# Side-chain swaps in a minibinder against a Nocardia DUF4913 domain-containing protein

Target, the Nocardia DUF4913 domain-containing protein: MNDWRSVGHVYPSVIEFVDNYLSVVYRRDVINDPSVAWCPEWYKHAEAAARLEILWRAWEHYRLDARTGLSVWFLDHADPQMGRLFAPDGPFKFCSPRVGHRDMLPPLPLVSPREDLFTDPAS

Starting binder: LSLEYYRRRLVYYELRLVRLDRTIARWKRQLAEAPEPSEEIEGIIAMFEARYVAVARERVELAAEFEREARAQQ

Here is the predicted structure of the unmutated complex.
């Protein structure tokens, strides 16, 4: 009774998805074009790991609609996610295929809010 | 292009082939255990087998580039 869509994920992890699908179909000149940044060890970047995990899960969902699913995936998910990752001022700013992974971006600096900003006035 | 860049890329390709082999084996096992024939699983296996062949070819090409670069930099 359940249809073949229940075979589960085609790619068993985001690692396999990037290795065997995304890197093959979403190609850019990551070596010579300074407007495109890429890290061969993308999984060492928390933002990239999160975005690509989301992108992979979206792909597994949208592939089930043979008519428009992957068109929606490209326009609504892949293009914006990859655009942000490839940005020269993005998470891969100090990385490249030539130099490899450079862990140069610290966490965003924070200052704790004043205690009274979240205090209920009636308290 | 540094020789270390080529070495890291070659190690990546070798590991990728190992992972593809494991993935293909997992899908072949699912096909064998399926209650009825599955064209979808057969298609997935064929896709990963084609990827394996392509990656293996790319590795050979990269090894040849590495050899040329090593000779040029000796």
């Amino acid at each position: 009774m359940n249809d073949w869509r229940s075979v589960g994920h085609v790619y068993p992890s985001v690692i396999e998805f990037v290795d065997n699908y995304l890197s093959v179909v979403y190609r850019r000149d990551v070596i010579n074009d300074p407007s495109v940044a890429w890290c061969p060890e993308w999984y060492k970047h928390a933002e990239a790991a999160a975005r690509l995990e989301i992108l992979w899960r979206a792909w597994e969902h949208y592939r089930l609609d043979a008519r428009t699913g992957l068109s929606v995936w490209f326009l609504d998910h892949a293009d914006p996610q990859m655009g942000r990752l490839f940005a020269p001022d993005g998470p891969f700013k100090f990385c490249s295929p030539r130099v490899g992974h450079r862990d140069m971006l610290p966490p965003l600096p924070l200052v704790s809010p004043r205690e009274d900003l979240f205090t209920d006035p009636a308290s | 292009l540094s020789l270390e860049y080529y070495r890291r890329r070659l190690v990546y390709y070798e590991l990728r082939l190992v992972r593809l082999d494991r993935t293909i084996a997992r899908w072949k096992r699912q096909l064998a255990e399926a209650p009825e024939p599955s064209e979808e699983i057969e298609g997935i296996i064929a896709m990963f087998e084609a990827r394996y062949v392509a990656v293996a070819r790319e590795r050979v090409e990269l090894a040849a580039e590495f050899e040329r670069e090593a000779r040029a930099q000796q």

All structures and binding effects here were computed, and confirming them would take experiments.

## The two helices and their edges

The first design put lysine in place of the binder's Gln30, asparagine in place of Ser38 and arginine in place of Ile44. Gln30 had grazed target Val7, Ile44 had grazed Val7 and Val10, and Ser38 had no steady contact. This variant was predicted to be a weaker binder than the incumbent, the best design so far. It had no reliable pose, so no swap could be singled out.

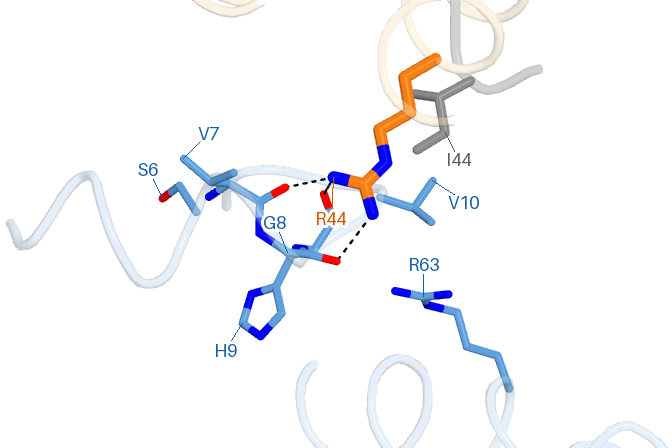
Arginine in place of Ile44 near target Val7, Gly8, Val10 and Arg63, with the old side chain gray, the new one orange and target residues blue. Here and below, any dashes link polar atoms that lie close in one sampled model; some don't hold up in repeat predictions, and the text doesn't count them.

Next came leucine in place of Arg26 and valine in place of Arg51. These arginines had brushed target Pro12 and target Asn20 and Val24, respectively. The variant was predicted to associate far less readily, and its placement was uncertain. Losing two long, charged side chains may have mattered more than their light contacts suggested.

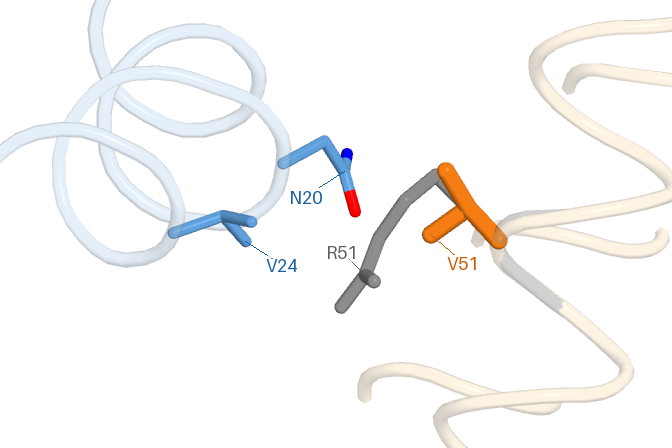
Valine in place of Arg51, overlaid on the incumbent's pose, near target Asn20 and Val24.

Leucine in place of Arg26 was then paired with isoleucine in place of Phe48, whose ring had rested against target Val10 and Tyr11. Modelled binding deteriorated sharply, with no dependable pose. The smaller, branched isoleucine may have covered that patch poorly, though the leucine could also have been responsible.

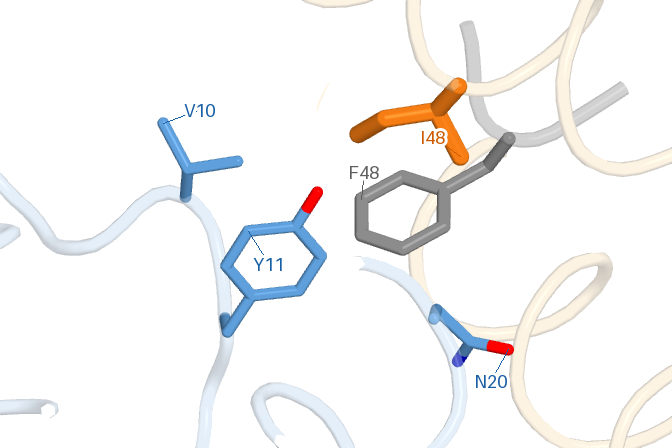
Isoleucine in place of Phe48 near target Val10, Tyr11 and Asn20.

## The N-terminus and the Asp19 contacts

Another design had aspartate in place of Leu1, which had skimmed target Arg98, and tryptophan in place of Tyr5, which had lain against target Pro97. With these applied, contact was expected to weaken greatly. No clear pose emerged. Aromatic rings pack well on proline, but tryptophan may have been too bulky here.

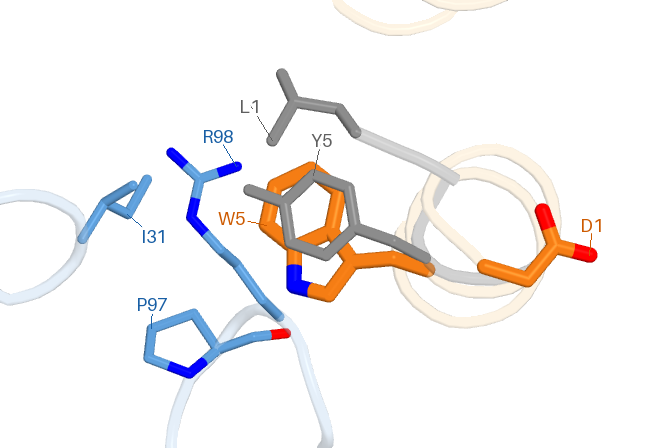
Tryptophan in place of Tyr5 and aspartate in place of Leu1, overlaid on the incumbent's pose, near target Ile31, Pro97 and Arg98.

Isoleucine in place of Leu1 came with arginine in place of Tyr12 and histidine in place of Arg16. Tyr12 and Arg16 had both packed against target Asp19 and hydrogen-bonded to it, Arg16 through the target's backbone. The result was a far weaker predicted binder that could not be placed reliably. Arginine can pair with aspartate, but the original contacts probably depended on shape and reach too.

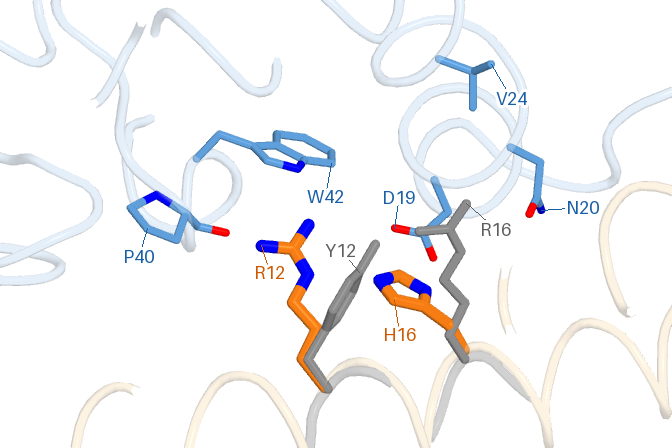
Histidine in place of Arg16 and arginine in place of Tyr12, overlaid on the incumbent's pose, near target Asp19, Asn20 and Val24.

## The Val10 and Tyr11 patch and its surroundings

The following design used asparagine in place of Leu1, alanine in place of Arg26 and tyrosine in place of Phe48. That altered light contacts with target Arg98 and Pro12 and the packing on Val10 and Tyr11. It was computed to associate much less readily and lacked a settled pose. Tyrosine's hydroxyl may have found no partner, but the other swaps clouded that reading.

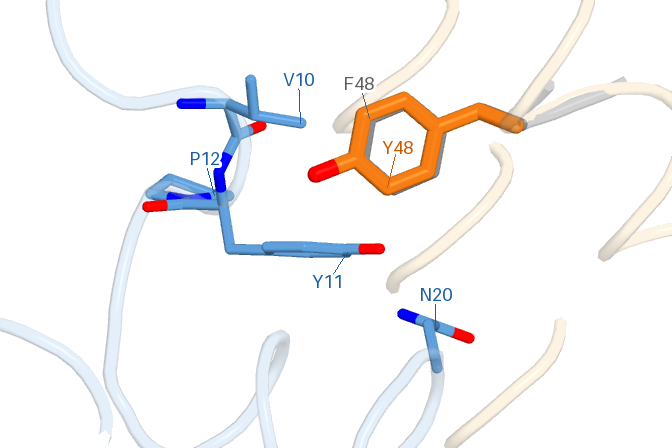
Tyrosine in place of Phe48, overlaid on the incumbent's pose, near target Val10, Tyr11, Pro12 and Asn20.

Alanine in place of Arg8, which had brushed target Glu41, Val99 and Gly100, accompanied glutamate in place of Phe48. Predicted binding fell steeply, and the pose was unresolved. Burying a carboxylate against target Val10 and Tyr11 would probably have been costly.

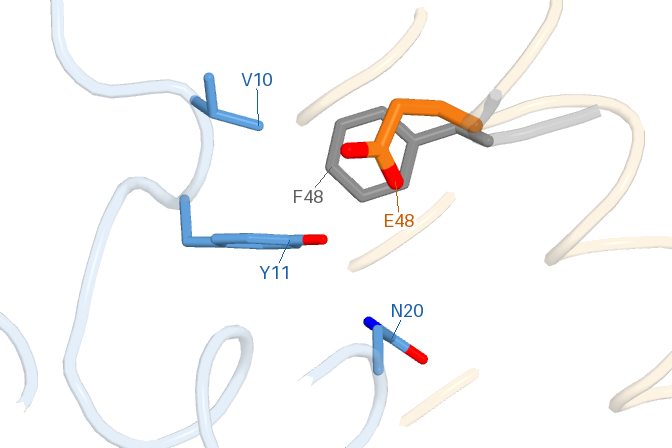
Glutamate in place of Phe48 near target Val10, Tyr11 and Asn20.

Arginine in place of Phe48 was tried with phenylalanine in place of Leu20, which had just reached target Asn20. Contact was expected to weaken severely, and no trustworthy pose appeared. The largely nonpolar patch seemed no more receptive to a positive charge, although the added ring could also have interfered.

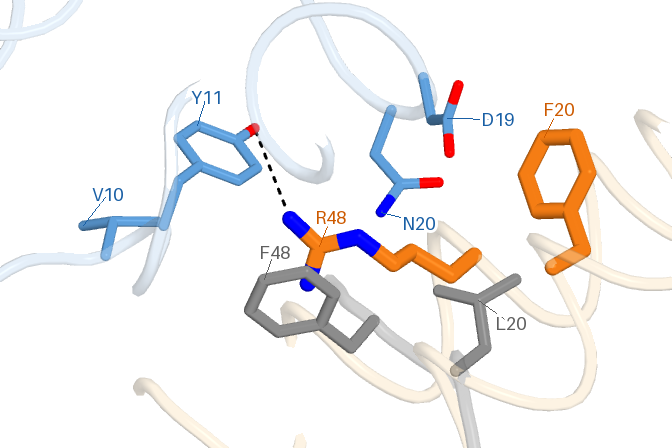
Arginine in place of Phe48 and phenylalanine in place of Leu20 near target Val10, Tyr11, Asp19 and Asn20.

Next were valine in place of Glu40, which had packed against target Val7, and glutamate in place of Arg51, near target Asn20 and Val24. This was a much weaker predicted binder with uncertain placement. Valine may have been too short, and glutamate may have been repelled by nearby target Asp19.

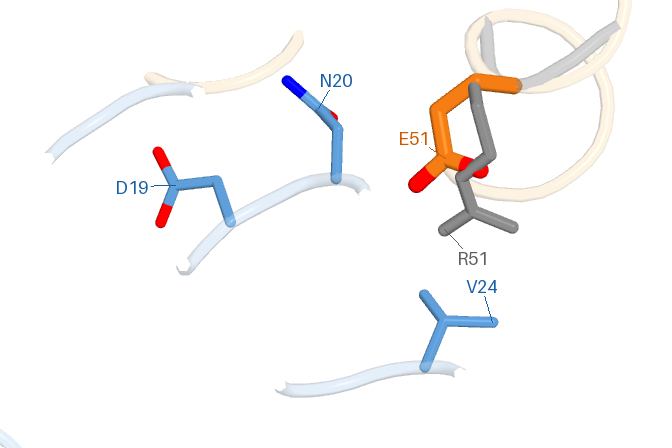
Glutamate in place of Arg51, overlaid on the incumbent's pose, near target Asp19, Asn20 and Val24.

Threonine in place of Ser2 and glutamate in place of Asp21 changed positions without steady contacts, while valine in place of Arg16 changed a partner of target Asp19. The design was modelled to associate far less readily, without a convincing pose. Valine's side chain could not donate Arg16's hydrogen bond, making it the likeliest cause.

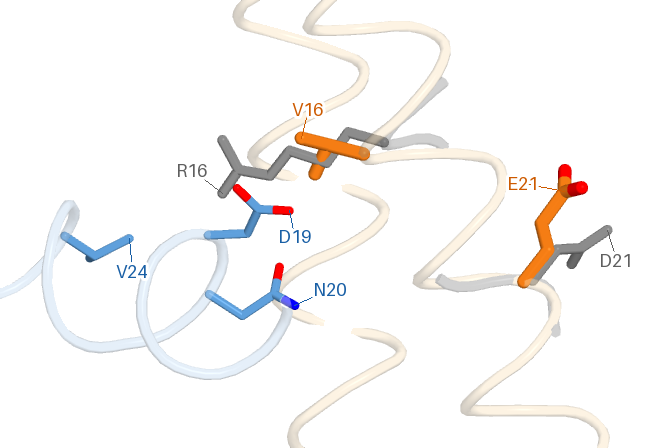
Valine in place of Arg16 and glutamate in place of Asp21, overlaid on the incumbent's pose, near target Asp19, Asn20 and Val24.

Leucine in place of Ile44 and isoleucine in place of Phe48 reshaped the surface facing target Val7, Val10 and Tyr11. Computed binding deteriorated greatly, leaving the pose undetermined. Both swaps were nonpolar, so hydrophobicity alone was apparently not enough.

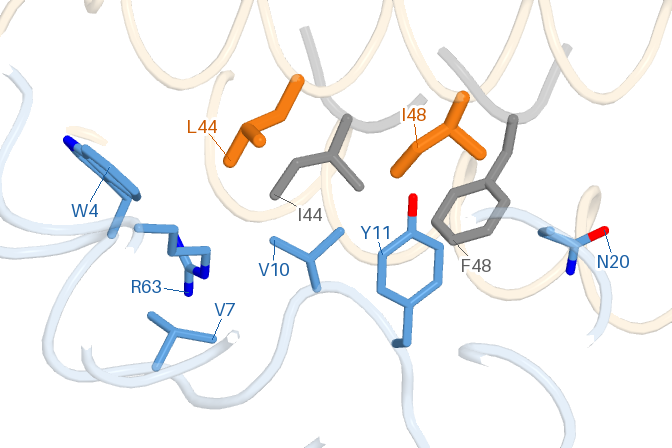
Isoleucine in place of Phe48 and leucine in place of Ile44 near target Val7, Val10 and Tyr11.

Glutamine in place of Leu20 and tryptophan in place of Arg26 changed glancing contacts with target Asn20 and Pro12. With both applied, contact was expected to weaken greatly. There was no reliable pose, and such light original contacts did not explain the loss.

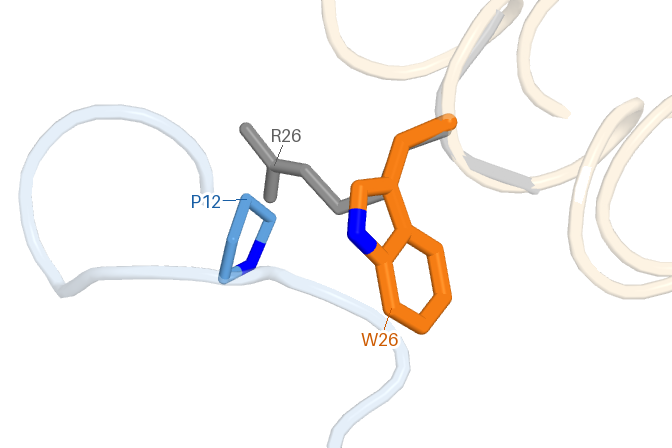
Tryptophan in place of Arg26, overlaid on the incumbent's pose, near target Pro12.

Tyrosine in place of Arg8, beside target Val99 and Gly100, was combined with isoleucine in place of Phe48, over Val10 and Tyr11. This was a weaker predicted binder, again without a firm pose. Isoleucine had now fared poorly with three different partners, which pointed toward a need for the ring.

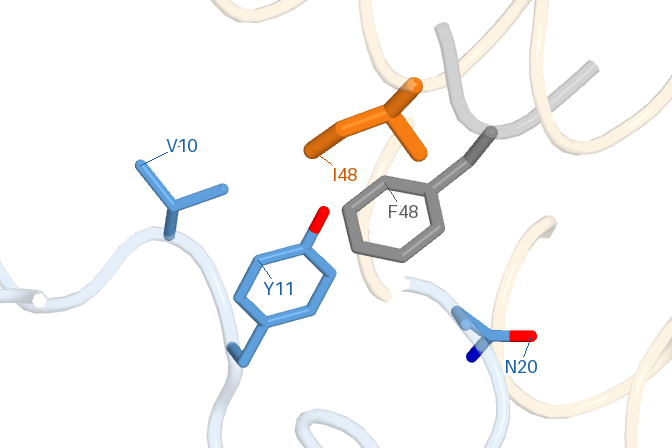
Isoleucine in place of Phe48 near target Val10, Tyr11 and Asn20.

## Around target Val7 and the rim

One design combined proline in place of Ser2, glutamine in place of Arg9 and arginine in place of Ile44. Of the old residues, only Ile44 had made contact, lightly, with target Val7 and Val10. The variant was predicted to associate far more readily and became the incumbent, with all three swaps carried forward.

Pro2 packed against target Arg98, while Gln9 made no steady contact. Arg44 lay along target Val7 and Val10 and hydrogen-bonded to the Gly8 backbone, despite the like charge of target Arg63 nearby. The binder's Arg19 and Arg51 also gained packing on target Ile15 and Val24, respectively. Arginine's nonpolar stem and polar tip plausibly suited this site, but the same swap had featured in the weaker first design, so its companions evidently mattered.

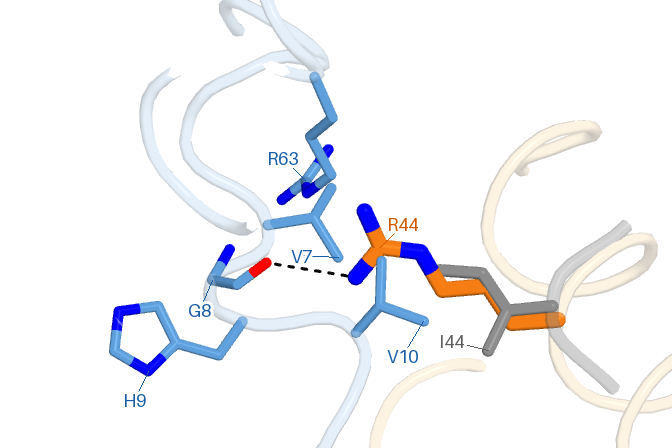
Arginine in place of Ile44 near target Val7, Gly8, His9, Val10 and Arg63.

Then came asparagine in place of Arg19 and glutamine in place of Glu40. Arg19 had packed on target Ile15 and formed a salt bridge with Asp19, and Glu40 had packed on Val7. Predicted binding held about steady, and the incumbent stayed. Asn19 only grazed target Glu16, Gln40 only grazed Val7, and the packing by the binder's Pro2 and Arg51 disappeared. The contacts did not explain the tie, but the salt bridge appeared dispensable.

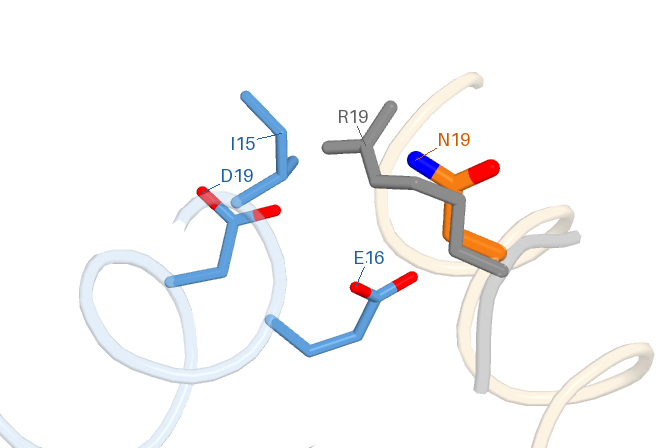
Asparagine in place of Arg19 near target Ile15, Glu16 and Asp19.

Glutamine in place of Ile41 and alanine in place of Arg44 changed two residues packed on target Val7, with Arg44 also engaging Gly8 and Val10. Contact was expected to weaken greatly. Neither new residue touched the target steadily. Lost packing and the missing backbone hydrogen bond were the likely reasons, though the two swaps could not be separated.

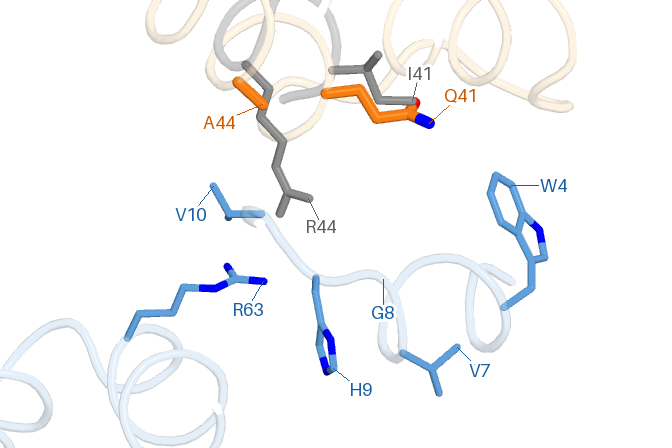
Alanine in place of Arg44 and glutamine in place of Ile41 near target Trp4, Val7, Gly8 and Val10.

Glutamate in place of Val11 and asparagine in place of Ser38 changed two positions without steady target contacts. This variant was the stronger predicted binder, and both swaps were kept. Glu11 stayed clear of the target, Asn38 brushed target Val7, and the binder's Gln30 gained a hydrogen bond to the Val7 backbone. The benefit may therefore have been indirect. That bond also hinted that replacing Gln30 had hurt the first design.

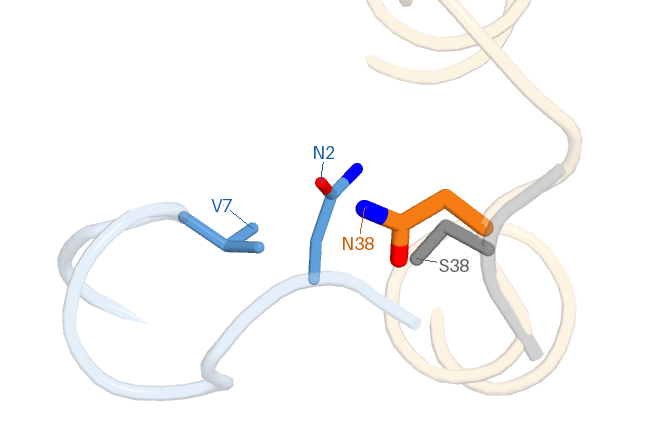
Asparagine in place of Ser38 near target Asn2 and Val7.

## The whole interface

That last design was the best overall, carrying Pro2, Gln9, Glu11, Asn38 and Arg44. It had a confidently modelled interface and far better predicted binding than the start.

Final binder: LPLEYYRRQLEYYELRLVRLDRTIARWKRQLAEAPEPNEEIEGRIAMFEARYVAVARERVELAAEFEREARAQQ

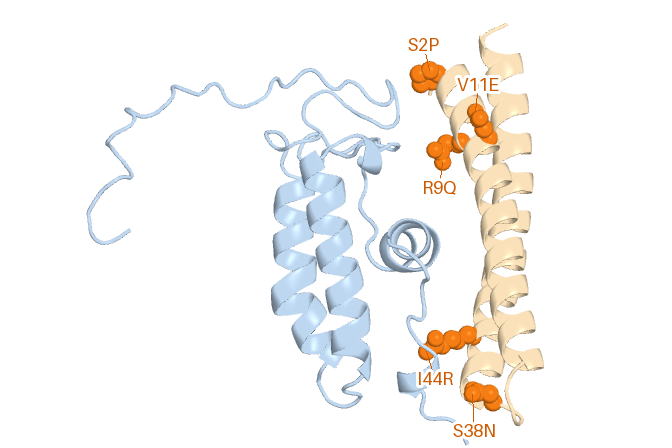
The final complex, with the target pale blue, the binder pale orange and side chains that differ from the start as orange spheres.

The predictions favored surrounding target Val7 with the binder's Trp27, Glu40, Ile41 and Arg44, while Gln30 and Arg44 hydrogen-bonded to the backbone from Val7 to His9. Over target Val10 and Tyr11 they favored phenylalanine at binder position 48, with Met47 also against Tyr11.

At target Asp19, the favored partners were the hydrogen-bonding Tyr12 and Arg16, with the binder's Arg19 looking more negotiable. The binder's Arg51 supplied long reach to target Asn20 and Val24. At the N-terminal end, Leu1, Pro2 and Tyr5 packed around target Pro97 and Arg98, and the binder's Arg8 hydrogen-bonded to their backbone.

The predictions disfavored charged, aliphatic or hydroxyl-bearing replacements for Phe48, shorter residues at binder positions 16 and 51, replacement of Arg26, and loss of the Ile41 and Arg44 pair. Every design combined swaps, so these preferences remained inferences about individual positions.